The target is a BolA-like protein from Bacillariophyta.

Target sequence: MSEVADQVKQVCETNFAPVEFVECIDESDGCGAKLRLTIASDVFDKVPLIQRHRKVQKILNEAGLGMDQIHAITIKAWTIEQYRKKQAA

Starting nanobody, numbered sequentially along the chain: EVQLVESGGGLVQPGGSLRLSCTASGMGFIILEMGWYRQAPGNQRELAATINSDGSTKYADSVKGRFTISRDKNTVYLQMNSLKPEDTAVYYCHLLALGPGDEIGLYWGQGTQVTVSS

Co-folded model of the target and the binder:
């Protein structure tokens, strides 16, 4: 697993606590260029999808885990309810 | 899978113009926002211009009146006029896309160098 993906996971666990689930998958050759991130947290309750993304982007940029290393990131920023519904489907 | 192809950078004299373009390709996404961020050596990447799906635009104060962003389908353009040495940076195409399952994708291009120098 890439070090960048592990760092992204850790930063999100800290900044969106309490989290039900955080997973960050490196879909590149371990260079961190392409990531898939899932965060389940009630921090996102009543937050429009685009603003959830902006919260995540801000936190990653402040941690130095942004645009210098990551060319693509897909973010599933879900409430805990949304996450549980996706798991049940 | 989403891909961004950028073009239009280069070397230009102060007062000159450049036009950047970026095409987003792939399947199964809706464009929410496209635009350009830039990064000068030693600085953090910063917004230059964005255009939302409703056509509304946002510009950094440092480029207002000189840069114009526009979009045609999946291609975004940045017309850069009256260029200054301070505009020297790598310009990164930016795509914010809505995918299946309310997934939000953030994609960056490889970057294109813009150099404004006598």
């Amino acid at each position: 697993m890439s070090e960048v993906a592990d760092q992204v996971k850790q930063v999100c666990e800290t900044n969106f606590a309490p989290v039900e689930f955080v997973e960050c998958i490196d879909e590149s050759d371990g260079c961190g260029a392409k990531l898939r991130l899932t965060i389940a947290s009630d921090v996102f309750d009543k937050v429009p999808l685009i603003q959830r993304h902006r919260k995540v982007q801000k936190i990653l940029n402040e941690a130095g885990l942004g645009m210098d290393q990551i060319h693509a990131i897909t973010i599933k920023a879900w409430t805990i309810e949304q996450y549980r519904k996706k798991q049940a489907a | 899978e989403v891909q961004l192809v950028e073009s239009g950078g280069g070397l230009v004299q102060p007062g000159g113009s450049l036009r950047l373009s970026c095409t987003a390709s792939g399947m199964g996404f809706i464009i929410l926002e496209m635009g350009w961020y830039r990064q000068a050596p030693g600085n953090q990447r910063e917004l230059a211009a964005t255009i939302n799906s409703d056509g509304s635009t946002k510009y950094a104060d440092s480029v207002k009146g000189r840069f114009t962003i526009s979009r045609d389908k999946n291609t975004v353009y940045l017309q850069m006029n009256s260029l200054k040495p301070e505009d020297t940076a790598v310009y990164y195409c930016h795509l914010l896309a809505l995918g299946p399952g309310d997934e939000i994708g953030l994609y960056w291009g490889q970057g294109t160098q813009v150099t404004v120098s006598s």

None of these binders has been made or tested, and every structure and effect on binding is a prediction.

## Candidate 1: L96P and I104V

Both changes fall in the binder's CDR3, where L96 rests against the target's I50 and H53. Binder I104 touches target L49 and H53 and shares a backbone hydrogen bond with target I75.

Predicted binding is about the same, so the starting design remains the current lead. The backbone bond survives, but both smaller side chains now reach only H53. A new contact between binder L106 and target I75 may offset the lost packing.

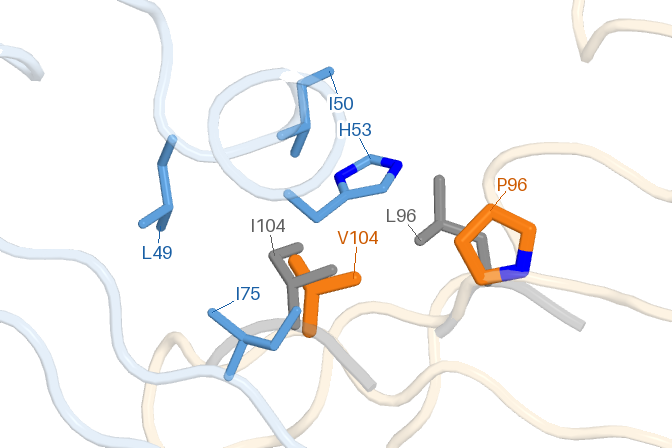
I104V and L96P beside target L49, I50, H53 and I75, with old side chains gray, new ones orange and target residues blue. In every panel, a dashed line is a polar contact in that particular model; only those that persist from model to model count as bonds in the text.

## Candidate 2: D102G

D102, in CDR3, lies against the target's L49. Replacing it with glycine leaves predicted affinity essentially unchanged, and the change is set aside. G102 only grazes L49, which suggests that the aspartate's contact with this nonpolar residue contributes little.

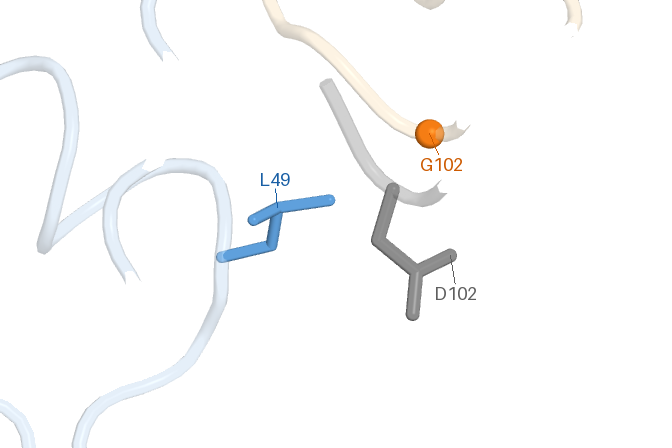
D102G beside target L49.

## Candidate 3: E103D, I104L and Y107R

Three CDR3 residues change together. E103 touches the target's K76, I104 meets its L49 and H53, and Y107 covers its A72 and T74.

The candidate is predicted to bind worse and is dropped. It has no reliably modelled position on the target, so the loss cannot be traced to any contact or single change.

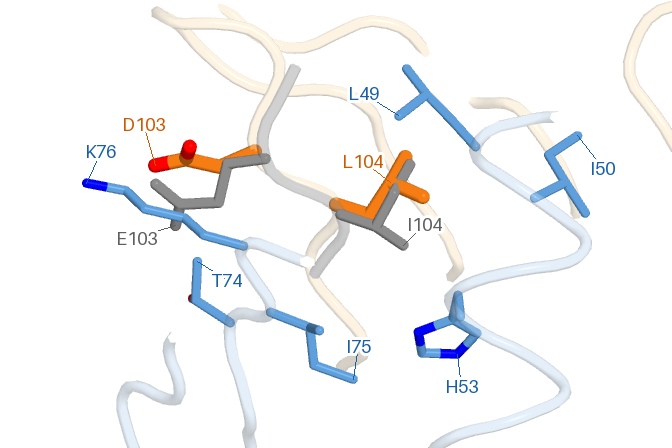
I104L and E103D with target L49, I50, H53, T74, I75 and K76.

## Candidate 4: L96I

Binder L96, which touches target I50 and H53, becomes its isomer isoleucine. No appreciable effect on affinity is expected, and the current lead stands. I96 keeps H53 but loses I50, as proline did, so this position seems to tolerate some variation in nonpolar shape.

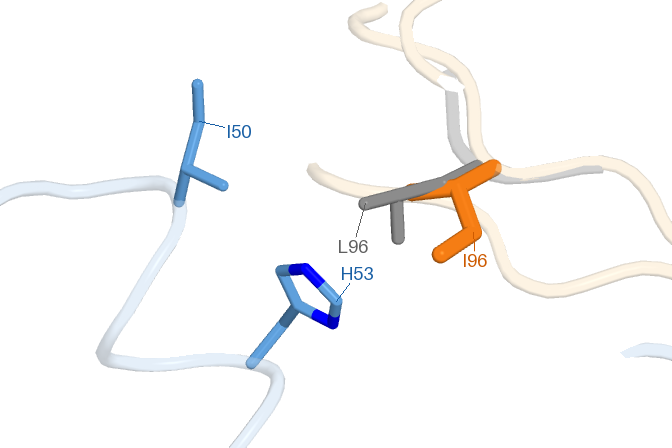
L96I beside target I50 and H53.

## Candidate 5: L32I

L32, in CDR1, has no consistent contact with the target. Isoleucine here is expected to enhance affinity, and this candidate becomes the current lead.

I32 settles against I50 in the target's helix. Isoleucine branches closer to the backbone than leucine does, which probably places its nonpolar surface where I50 can meet it.

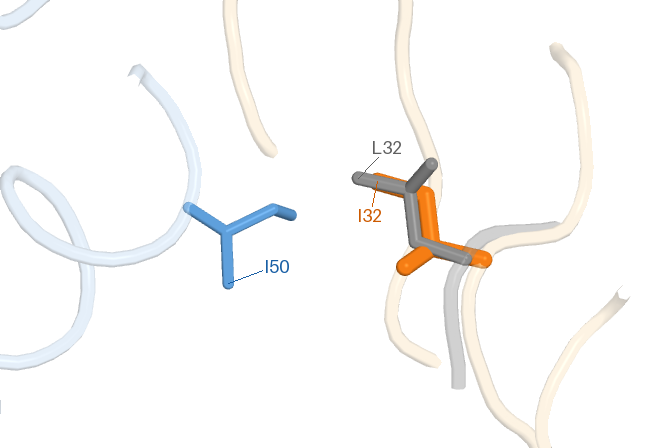
L32I beside target I50.

## Candidate 6: E103Y

Binder E103, lying along target K76, is exchanged for tyrosine. Predicted binding is weaker, so the glutamate stays.

Y103 touches both T74 and K76 on the target's strand, but other contacts go. Binder G101 loses a backbone hydrogen bond to target W78, D102 leaves target L49, and Y107 leaves target T74. The bulky ring probably unsettles the surrounding loop.

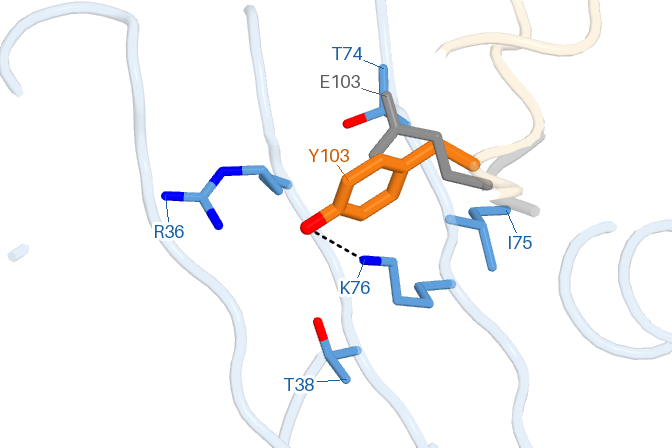
E103Y with target R36, T38, T74, I75 and K76.

## Candidate 7: I104L

This time leucine alone replaces binder I104, which sits against target L49 and H53 and bonds to the backbone of I75. The change is expected to reduce affinity and is not kept.

L104 retains those contacts, and binder E103 gains a hydrogen bond to target T74, but the bond from binder G101 to target W78 disappears. Isoleucine's branching favors an extended backbone and may hold the loop in place better.

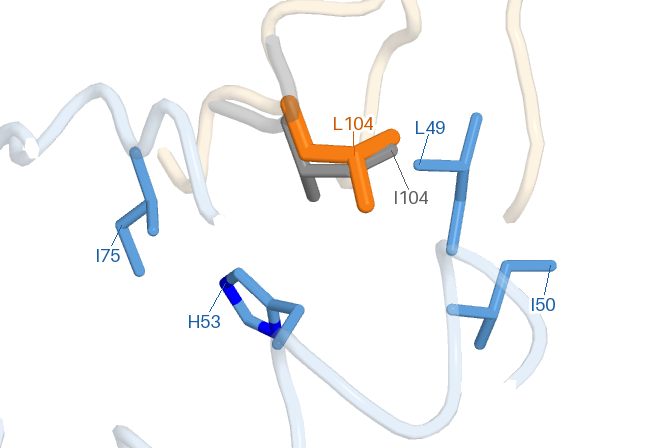
I104L with target L49, I50, H53 and I75.

## Candidate 8: S56I and L106S

S56, in CDR2, makes no steady contact with the target. In the current lead, CDR3 residue L106 engages it through a backbone hydrogen bond with target I73.

The pair is predicted to bind better, and both changes are carried forward. I56 remains off the interface, S106 keeps the backbone bond, and binder L96 and I104 both gain contact with target I50. A smaller residue at 106 may let the loop sit closer, though the two changes' effects cannot be separated.

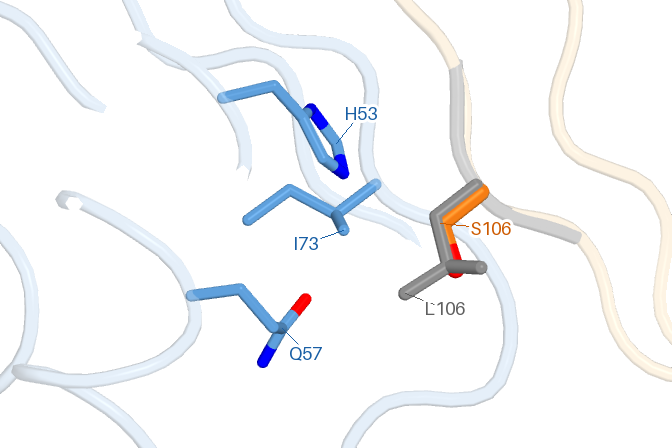
L106S with target H53, Q57 and I73.

## Candidate 9: G105F

G105, in CDR3, only brushes the target's I73 and T74. With phenylalanine in its place, predicted binding is weaker, and the current lead is retained.

F105 does press against T74, so the contacts alone do not explain the loss. The ring may be too large to sit comfortably where the binder's backbone pairs with the target's strand.

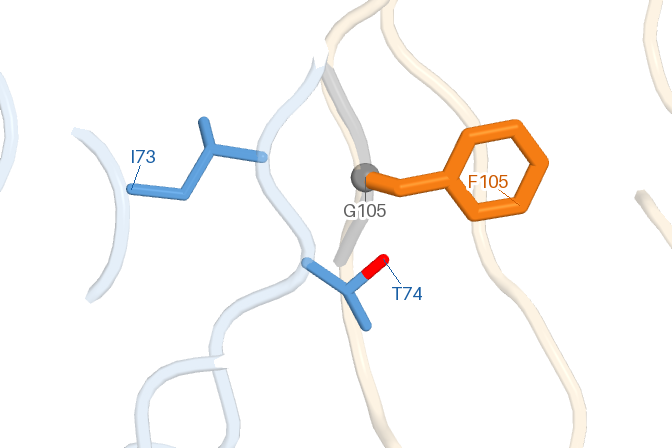
G105F beside target I73 and T74.

## Candidate 10: G99L

G99 is a CDR3 residue with no lasting target contact. Leucine at this position is expected to enhance affinity, making this the current lead.

L99 reaches the target's T74. Binder E103 also gains a hydrogen bond to T74, and framework R45 gains one to the backbone of target M67. Replacing a flexible glycine may steady the loop as well as add nonpolar contact.

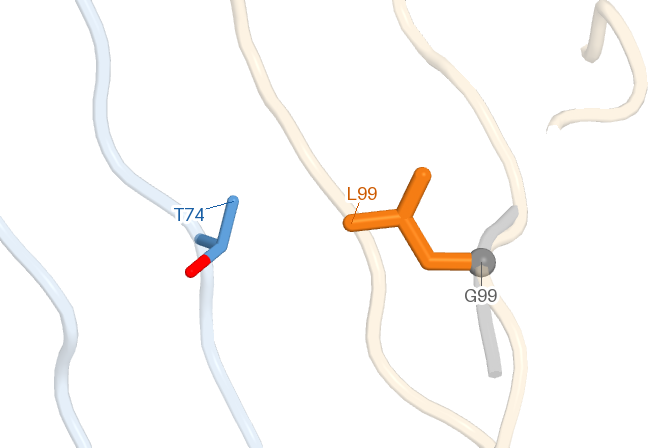
G99L beside target T74.

## Candidate 11: E33D and G105S

E33, in CDR1, forms a salt bridge with the target's R54, while binder G105 skims target I73 and T74. Predicted binding is much weaker with these changes, and neither is adopted.

D33 keeps the salt bridge. S105 hydrogen-bonds to T74, while binder L99 loses its contact with that threonine and E103 trades its bond there for salt bridges with target R36 and K76. This rearrangement may be costly despite the new polar contacts, but neither change can be blamed alone.

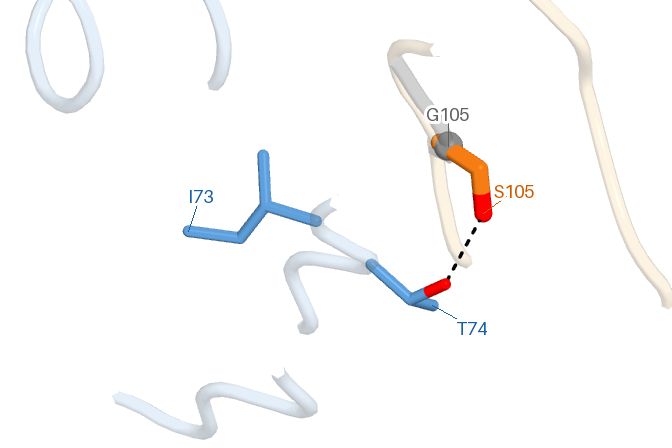
G105S beside target I73 and T74.

## Candidate 12: I104Q

Binder I104 now nestles among target L49, I50 and H53, with its backbone bonded to I75. Glutamine is expected to reduce affinity sharply, so isoleucine stays.

Q104 keeps the backbone bond and adds a hydrogen bond to the backbone of L49, but loses I50. Burying a polar amide in this largely nonpolar site probably costs more than the new bond repays.

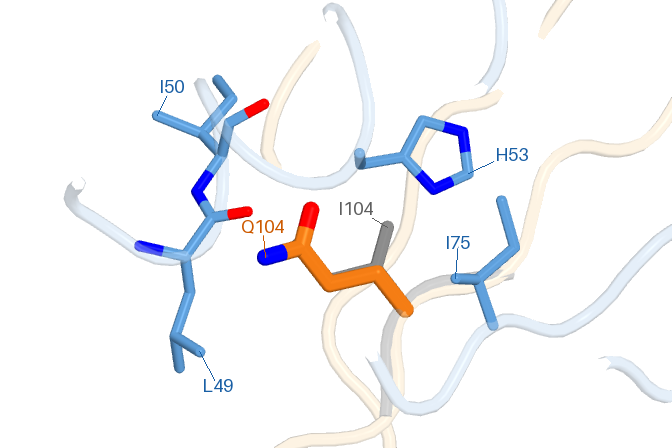
I104Q with target L49, I50, H53 and I75.

## Candidate 13: G101L

In the current lead, CDR3 residue G101 makes only glancing contact with target W78 and K86. The leucine variant is predicted to bind about equally well and is not taken forward. L101 forms a backbone hydrogen bond to W78, but its side chain finds no partner, which may explain the lack of gain.

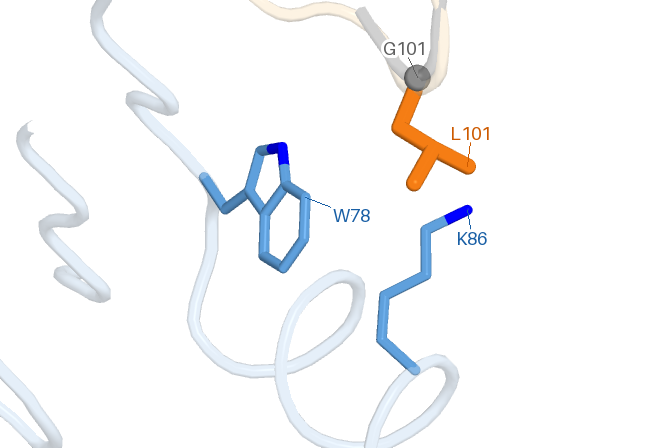
G101L beside target W78 and K86.

## Candidate 14: E103A, G105V and Y107M

These CDR3 residues all face the target's strand. E103 hydrogen-bonds to T74 and touches K76, G105 grazes I73 and T74, and Y107 rests on A72.

Predicted binding is stronger, and all three changes enter the current lead. A103 still touches K76, V105 lies against T74, and M107 keeps A72. Binder G101 bonds to target W78, D102 gains a hydrogen bond to target Q82, and S106 meets target M67.

The gain comes despite losing the salt bridge from binder E33 to target R54 and the contacts of binder R45 with M67. These nonpolar side chains may seat the loop better along the strand, although their individual shares are unresolved here.

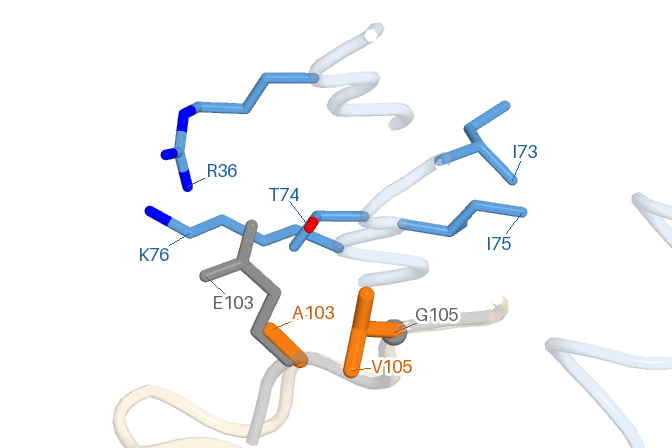
E103A and G105V with target R36, I73, T74, I75 and K76.

## Candidate 15: L98M, I104W and S106A

In CDR3, L98 has marginal contact with target L49, and I104 fills the site formed by target L49, I50 and H53. Binder S106 touches target M67 and bonds to the backbone of I73.

This combination is predicted to bind far worse and is discarded. W104 leaves L49 and I50, spreading over target R52, H53, I75 and A77. M98 has no steady contact, A106 loses M67, and binder D102 loses its bond to target Q82. An oversized tryptophan is a plausible cause, but the other changes may contribute.

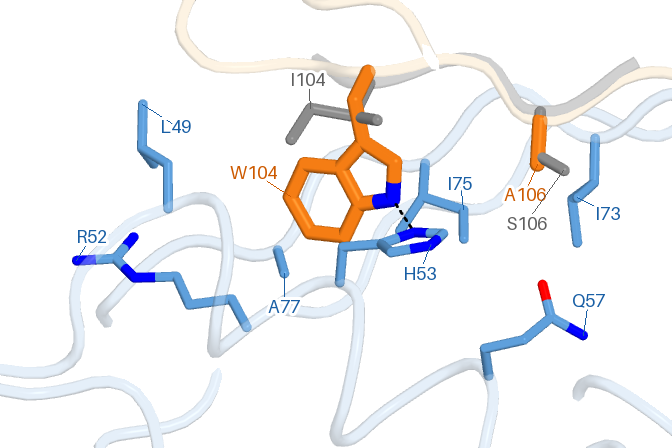
I104W and S106A with target L49, R52, H53, Q57, I73, I75 and A77.

## Candidate 16: A103E

Binder A103, which touches target K76, reverts to glutamate. The reversion is expected to reduce affinity, and alanine is kept.

E103 forms salt bridges with target R36 and K76, yet the hydrogen bonds from binder G101 to target W78 and from D102 to target Q82 both vanish. As with tyrosine, a larger side chain seems to gain local contacts at the expense of its neighbors. This supports a role for E103A in the gain of candidate 14.

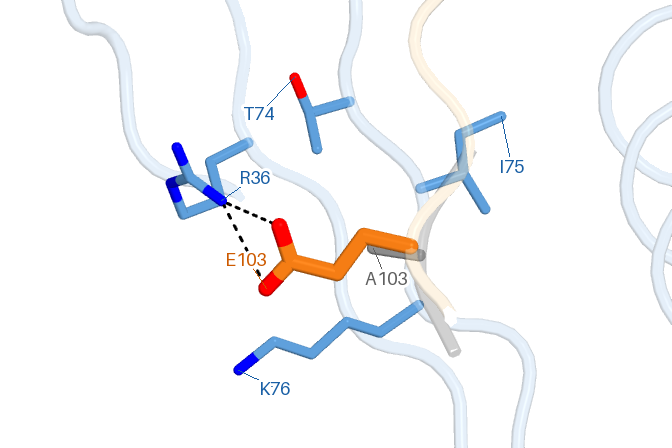
A103E with target R36, T74, I75 and K76.

## Candidate 17: I104P

Proline replaces binder I104, which contacts target L49, I50 and H53 and the backbone of I75. Predicted affinity falls steeply, and the current lead is unchanged.

P104 keeps these partners, and binder E33 and R45 regain their bonds to the target. However, binder L96 leaves target I50, G101 loses target W78, and D102 leaves target L49. Proline has a constrained backbone and no amide hydrogen, so it probably distorts the loop's pairing with the strand.

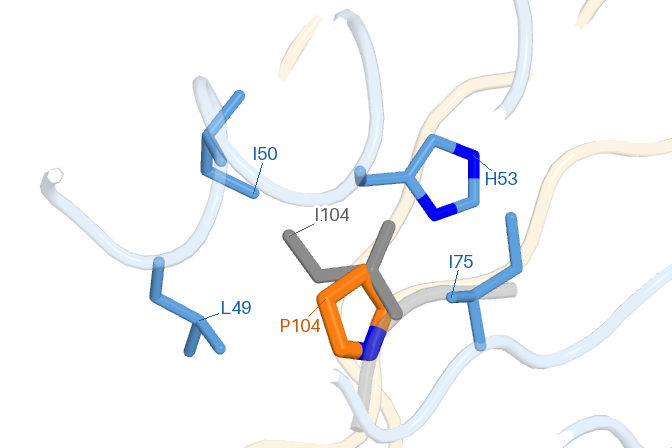
I104P with target L49, I50, H53 and I75.

## Candidate 18: L99F and S106K

Binder L99 now only skims target T74, while S106 touches target M67 and bonds to the backbone of I73. Together the changes give weaker predicted binding, and neither is kept.

F99 finds no stable contact. K106 retains serine's contacts and extends to target H53 and Q57. Confining a long, charged side chain there may be unfavorable, but its effect cannot be separated from that of F99.

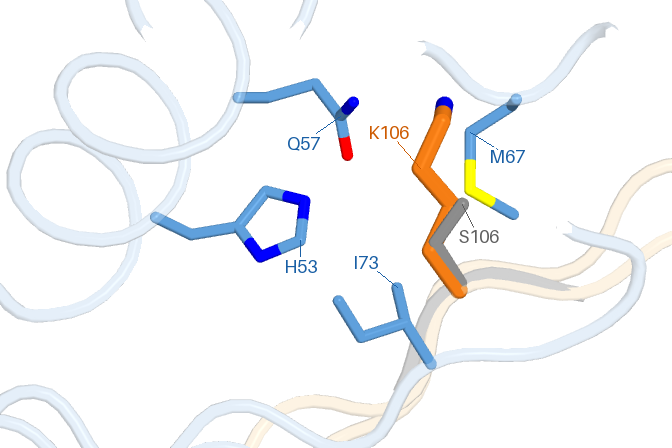
S106K with target H53, Q57, M67 and I73.

## What the target wants from a binder

Candidate 14 is the best design overall, carrying L32I, S56I, G99L, E103A, G105V, L106S and Y107M. It is predicted to bind far better than the starting nanobody, with a confidently modelled interface.

Final sequence: EVQLVESGGGLVQPGGSLRLSCTASGMGFIIIEMGWYRQAPGNQRELAATINSDGITKYADSVKGRFTISRDKNTVYLQMNSLKPEDTAVYYCHLLALLPGDAIVSMWGQGTQVTVSS

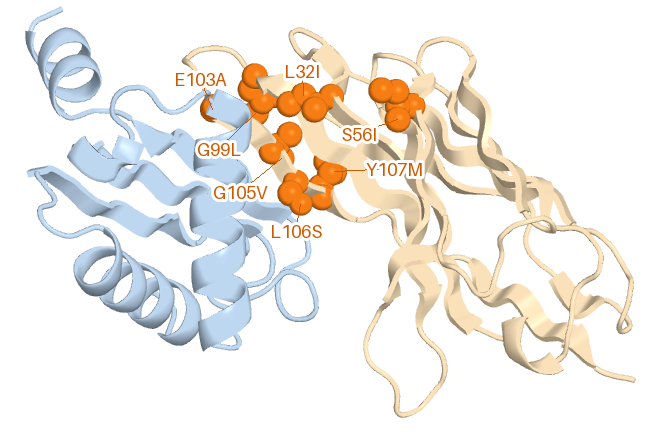
The final complex, with the target pale blue, the binder pale orange and the side chains that differ from the start shown as orange spheres.

The predictions favor a binder that runs alongside the target's strand. The backbones of binder I104, S106 and framework W108 pair with target I75, I73 and H71, respectively. At one end, W108 also engages target M67. At the other, binder G101 and D102 hydrogen-bond to target W78 and Q82.

The target's helical patch of L49, I50 and H53 favors aliphatic side chains, supplied by binder I32, L96 and I104. Position 96 tolerates some variation, but 104 is demanding. Isoleucine is preferred, valine is tolerated in combination with L96P, leucine is predicted to bind worse, and glutamine and proline much worse.

Along the strand, the predictions favor alanine at binder position 103 and leucine over glycine at 99. Valine at 105, serine at 106 and methionine at 107 also suit the model, though each was gained alongside other changes. They disfavor aromatic rings at 103 and 105, and they give no reason to chase salt bridges with target R36, R54 or K76 at the expense of the loop's fit.